# Side-chain swaps in a minibinder against UreE

Target, the urease accessory protein UreE from Bacilli: MIVKEIIGNINSYPAAENKTQDWVSIENEALAKRVHHLNTAKNGEISVRLSPGKHLHVGDILAETDDTLVIVDVLPEDVLVIKPTSIHEMGVIAHELGNRHLPAQFIDDTMVVQYDYLIEHLLGHKEVSFERKQIKMPHPFRHIGHSHDH

Starting design, a 92-residue minibinder: QRLSDLDQPLFQRVIRRLGPAAAGVRTDSELFIAIIAVLLAIFREWGAENGDASVAARRAYDEKLVAIYRYLEANADLLRRLAAEELRKQQQ

Folding the sequences together gives this model.
Amino acid sequence: MIVKEIIGNINSYPAAENKTQDWVSIENEALAKRVHHLNTAKNGEISVRLSPGKHLHVGDILAETDDTLVIVDVLPEDVLVIKPTSIHEMGVIAHELGNRHLPAQFIDDTMVVQYDYLIEHLLGHKEVSFERKQIKMPHPFRHIGHSHDH
Amino acid sequence: QRLSDLDQPLFQRVIRRLGPAAAGVRTDSELFIAIIAVLLAIFREWGAENGDASVAARRAYDEKLVAIYRYLEANADLLRRLAAEELRKQQQ
């Protein structure tokens, strides 16, 4: 099956209530690609070939059959969830991470970065609260490749 | 972690930087923060010089830096003496 256009997104697709959801998990960084070859659990192989400048988002519906929807998900990533206890601590840590060009995502009161052994030990020695987790990130950390200015 | 297993030129580069970076450092935690800062700076400099390096090459280089960190963490007293000696040499 070849998919050239995204049908919609599961977060705003009323017909989803009547259909089985066939989730296909990809690397978060792969969301930026326009060409994919995917294996689904229930609907076989799918080739995605989006127009230039287009890319996937989590929850995007790639295909709809009479009884199923094929939907994009992302794999969990190994991350450090940093939990500063004050605005001052948040600022110090963010400045240090920025000086090392480590992109961060801010989720509620936390800073999330890709796992790095030396950063984990740095946080430990600074006695900053953090947790190493496997989580599905809402956005890719792809800014690493595009954020060389400092 | 054993000294003989370390990349020796890279280890010496780290020691040269730790002379000034460890000056006046009083606690082991402050020392280890200084070590990590030096290692991250060296990794960034390597990345700037090797922007087209493969994922595998970047990982291999980072593993060398991690090995150095583990050695230094296990040998903090020796490291303090080496850093002090190196600083004296640089101030001559």

The site centers on a helical stretch of the target bearing Y117, L118, I119, H121, L122, H125 and K126, with R100, H101, D116 and E127 around it. The starting binder meets it with F32, I33, I36, L39, L40 and R44 from helix 2, and V66, Y69 and R70 from helix 3. All structures and binding effects here come from computation, not measurement.

## Round 1: F32→V

This helix 2 swap is a predicted loss and is dropped. Binder F32 rests against target H125, and with valine the complex can no longer be modelled reliably. A short, β-branched side chain may fit poorly against the histidine or within the helix.

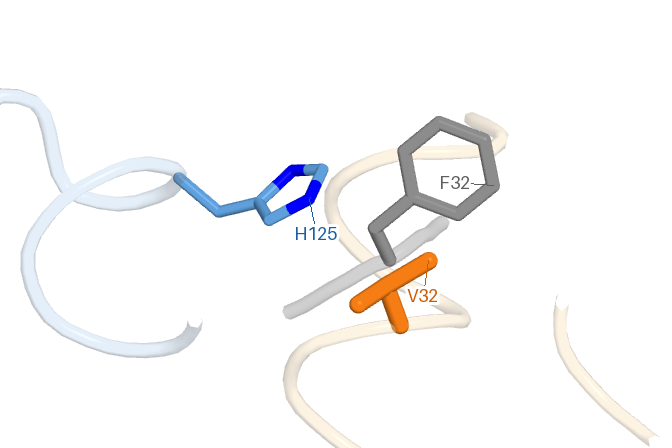
F32→V beside target H125, with the old side chain in gray, the new one in orange and target residues in blue. Throughout, dashed lines are the polar contacts of just the one model drawn; some don't hold up in repeat predictions, and the text doesn't count them.

## Round 2: V66→E

Glutamate at this helix 3 position is predicted to be strongly deleterious, so V66 stays. The valine sits against target Y117 and L118, while the variant has no dependable placement. Burying a charge against these largely nonpolar side chains is the likely cost.

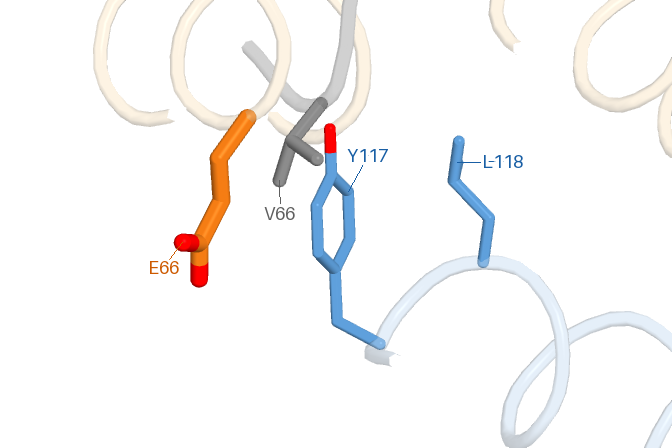
V66→E with target Y117 and L118.

## Round 3: R70→K

The swap is predicted to boost binding and is carried forward. On helix 3, binder R70 both leans on target Y117 and hydrogen-bonds to it, whereas lysine keeps only the packing. The hydrogen bond appears dispensable, though the contacts do not explain why lysine does better.

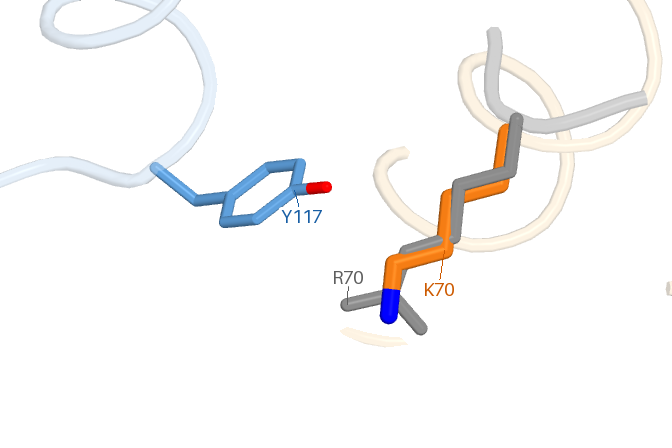
R70→K next to target Y117.

## Round 4: E73→Y

A large predicted loss follows this helix 3 swap, which is discarded. Binder E73 only grazes target H121 and H125, yet the tyrosine variant yields no convincing complex. The ring may crowd the histidines, or the carboxylate may matter more than its light contact suggests.

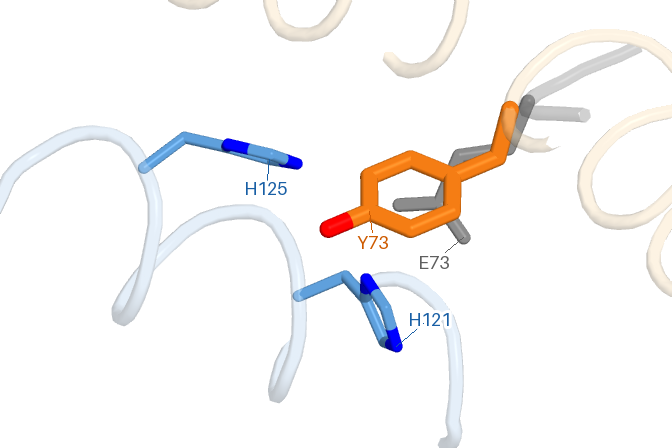
E73→Y near target H121 and H125.

## Round 5: I15→M/L78→E

Together these swaps are predicted to be neutral, and neither is kept. Binder positions 15, on helix 1, and 78, on helix 4, make no lasting contact with the target before or after, which probably explains the lack of effect.

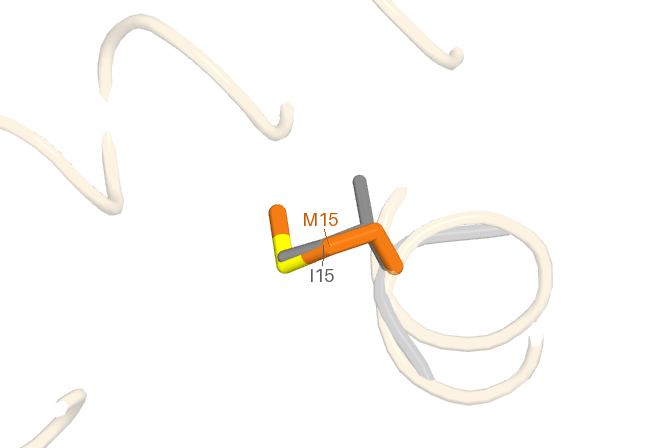
I15→M, with the old binder laid onto the new pose and no target residue close enough to draw.

## Round 6: S29→T

Threonine here on helix 2 is expected to hurt, and serine remains. Binder S29 only brushes target H125, while threonine settles against it, so the contacts alone do not account for the loss. One possibility is that β-branching suits this helical position poorly.

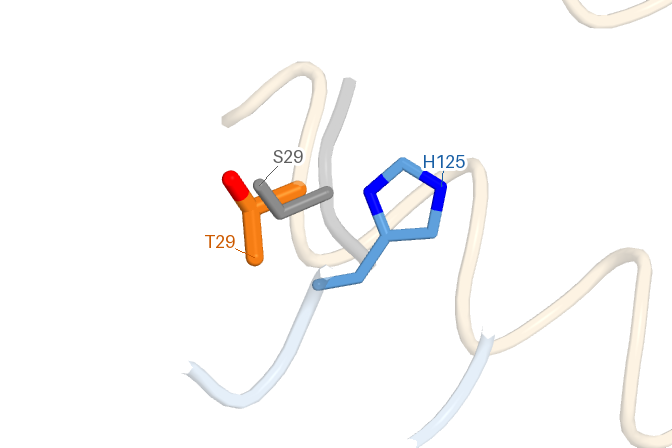
S29→T alongside target H125.

## Round 7: I33→E

Predicted binding is essentially unchanged, so the best design so far keeps I33. This helix 2 isoleucine lies against target L122, H125 and K126. Glutamate still touches L122 and K126 and forms a salt bridge with the latter, but it leaves H125 and approaches the like charge of target E96. These effects may cancel.

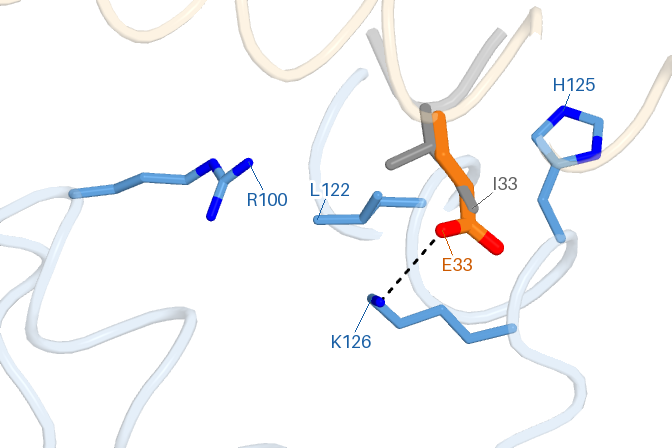
I33→E among target R100, L122, H125 and K126.

## Round 8: S29→K/A37→D

This pair on helix 2 gives a predicted gain, and both swaps are carried forward. Binder K29 lies along target H125, which serine scarcely reached. Binder D37 forms a salt bridge with target R100, where alanine offered only a glancing contact. Meanwhile, binder I33 loses touch with target K126. The new charge pair is a plausible contributor, but the gain cannot be assigned to either swap alone.

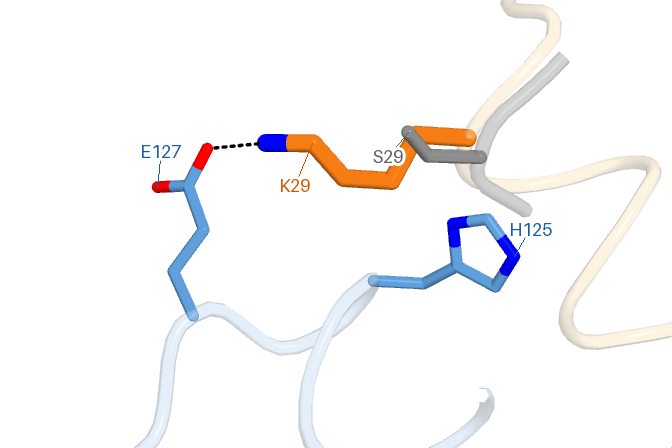
S29→K with target H125 and E127.

## Round 9: F32→N

Asparagine is predicted to be neutral and is not adopted. It contacts target H125 as the phenylalanine does, so an aromatic ring seems unnecessary. Valine's earlier loss may therefore reflect shape or branching more than size, although the binder has also changed since then, including at nearby position 29.

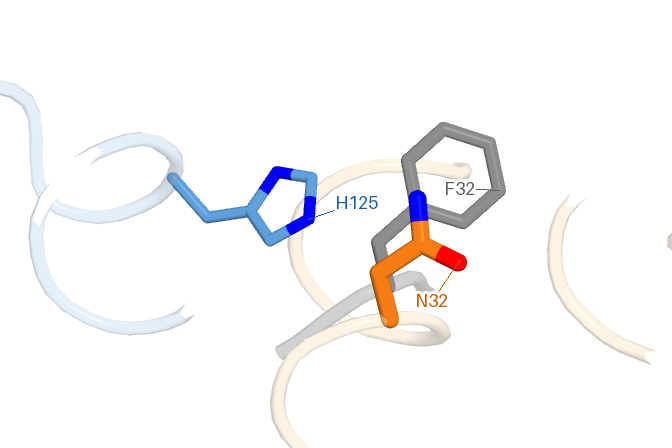
F32→N beside target H125.

## Round 10: L39→M

This helix 2 swap is expected neither to help nor to hurt, and L39 stays. Methionine takes over the contact with target L118, while neighboring binder L40 loses its own contact there. Either nonpolar side chain seems able to cover this spot.

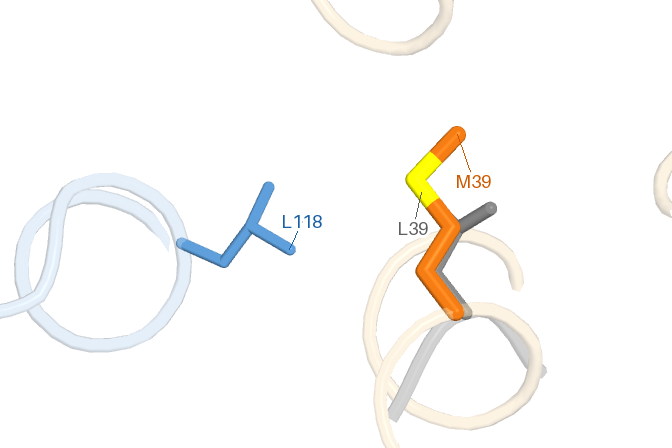
L39→M next to target L118.

## Round 11: R44→M

Methionine is predicted to diminish binding sharply and is rejected. In the best design so far, R44 on helix 2 rests against target H101, to which it also hydrogen-bonds in the starting design. The variant cannot be placed with confidence. Since methionine is also long and flexible, arginine's charged, hydrogen-bonding tip is probably what is missed.

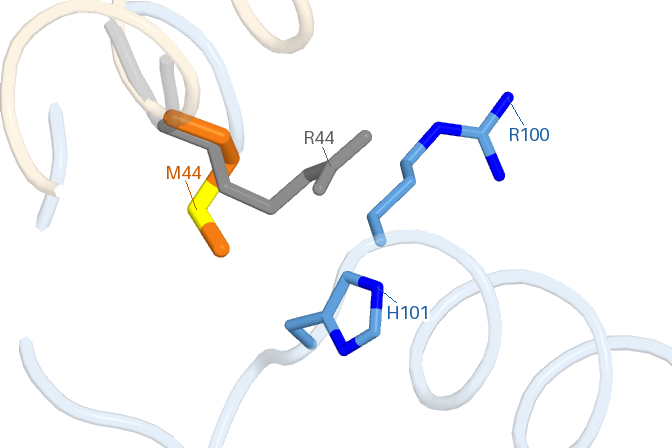
R44→M with target R100 and H101, the variant laid onto the earlier design's pose.

## Round 12: E73→K

Reversing this charge brings a large predicted loss, so E73 is retained. The binder glutamate now hydrogen-bonds to target H125, and with lysine no reliable binding arrangement emerges. Both tyrosine and lysine fare badly here, suggesting that a compact acidic group suits the neighboring histidines.

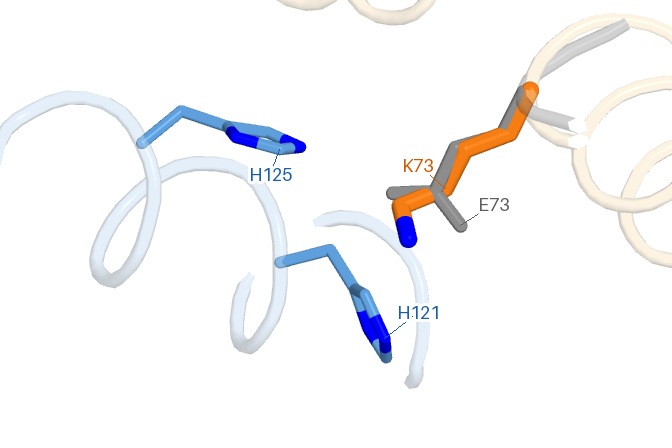
E73→K with target H121 and H125, the variant laid onto the earlier design's pose.

## Round 13: L40→V

Shortening this helix 2 side chain is predicted to be deleterious, and leucine stays. Binder L40 nestles against target L118 and I119, whereas valine makes no consistent contact. It appears too short to reach the hydrophobic patch.

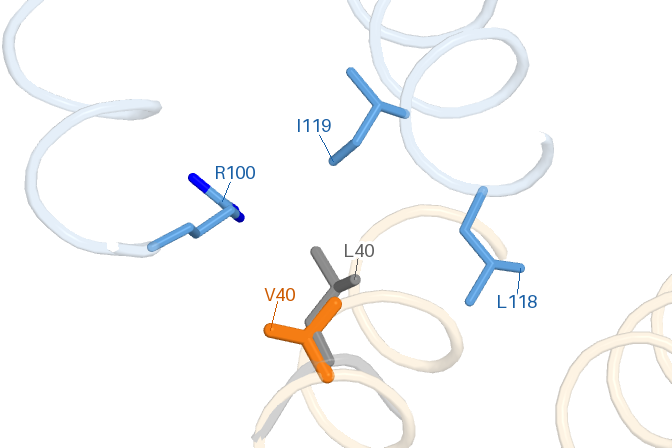
L40→V with target R100, L118 and I119.

## Round 14: F43→R

Arginine is predicted to be beneficial and joins the best design so far. Binder F43, on helix 2, has no stable partner on the target, but R43 forms a salt bridge with target D116. A close approach between that aspartate and binder D62 also disappears. Both the new attraction and the eased repulsion may contribute.

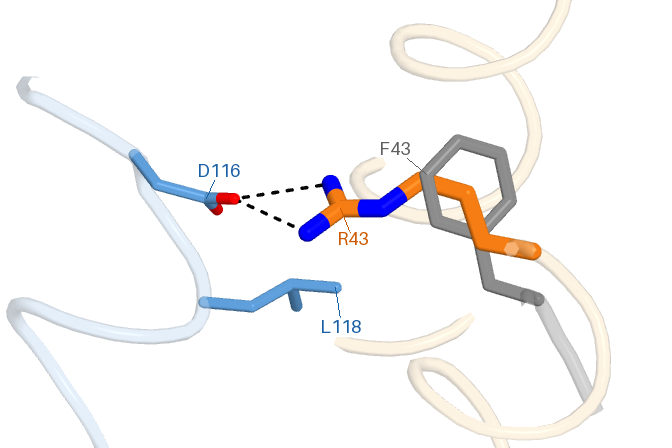
F43→R near target D116 and L118.

## Round 15: D37→R

This charge reversal is expected to hurt, so D37 stays. Arginine trades the salt bridge to target R100 for one to target E96, and brings its positive charge near target R100 and K126. Binder R44 also loses a hydrogen bond to the R100 backbone. A new salt bridge apparently cannot make up for these basic surroundings.

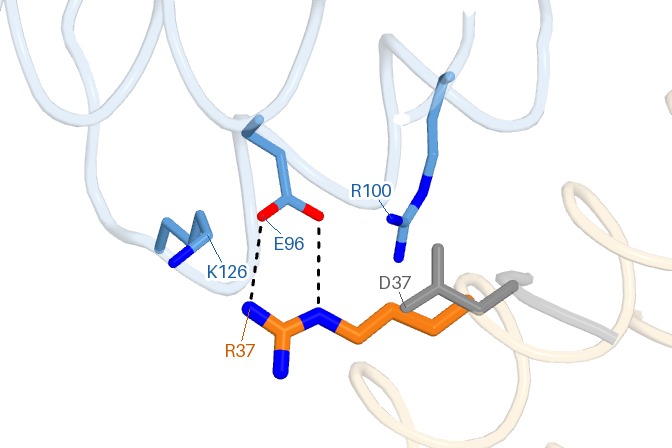
D37→R among target E96, R100 and K126.

## Round 16: K29→R

The swap makes no appreciable predicted difference, and lysine is kept. Binder K29 by now pairs with target E127 in a salt bridge as well as lying against target H125. Arginine does the same, so the two long, basic side chains look interchangeable.

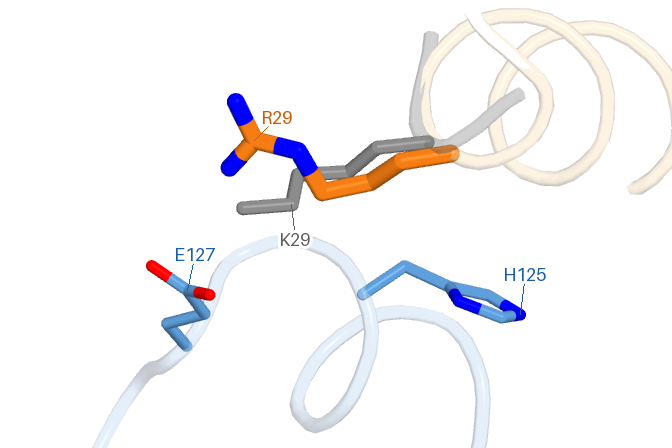
K29→R with target H125 and E127.

## The design with S29→K/A37→D/F43→R/R70→K

The overall best design carries these four swaps. It shows a large predicted gain over the start, and its interface is modelled with confidence.

Final sequence: QRLSDLDQPLFQRVIRRLGPAAAGVRTDKELFIAIIDVLLAIRREWGAENGDASVAARRAYDEKLVAIYKYLEANADLLRRLAAEELRKQQQ

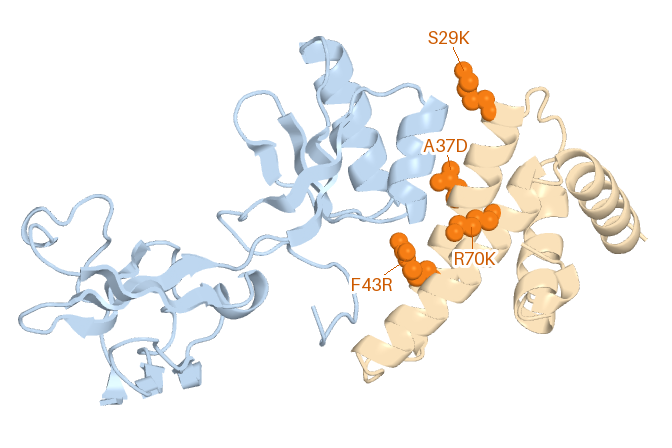
The whole final complex, with the target in pale blue, the binder in pale orange and the side chains that differ from the start as orange spheres.

## What UreE wants from a binder

The predictions favor a nonpolar center. On binder helix 2, I33, I36, L39 and L40 together cover target L118, I119, H121, L122 and H125. On helix 3, V66, Y69 and K70 gather around target Y117, with Y69 also hydrogen-bonding to target H125. Position 40 seems to need leucine's reach, and position 70 does better with lysine than arginine. Binder I36 and Y69 are never swapped, so their importance is inferred from contacts alone.

Around that center, the predictions favor complementary charges: an acid at binder position 37 for target R100, arginine at 43 for target D116, and lysine or arginine at 29 for target H125 and E127. They also favor keeping binder R44 by target R100 and H101, and binder E73 near target H125, even though E73 is not a consistent contact across the models. There is latitude for asparagine at 32, glutamate at 33 or methionine at 39, none with a predicted gain.

The swaps most worth avoiding are glutamate at 66, methionine at 44, and tyrosine or lysine at 73, all large predicted losses. Arginine at 37 and short β-branched side chains at 29, 32 or 40 are also expected to hurt.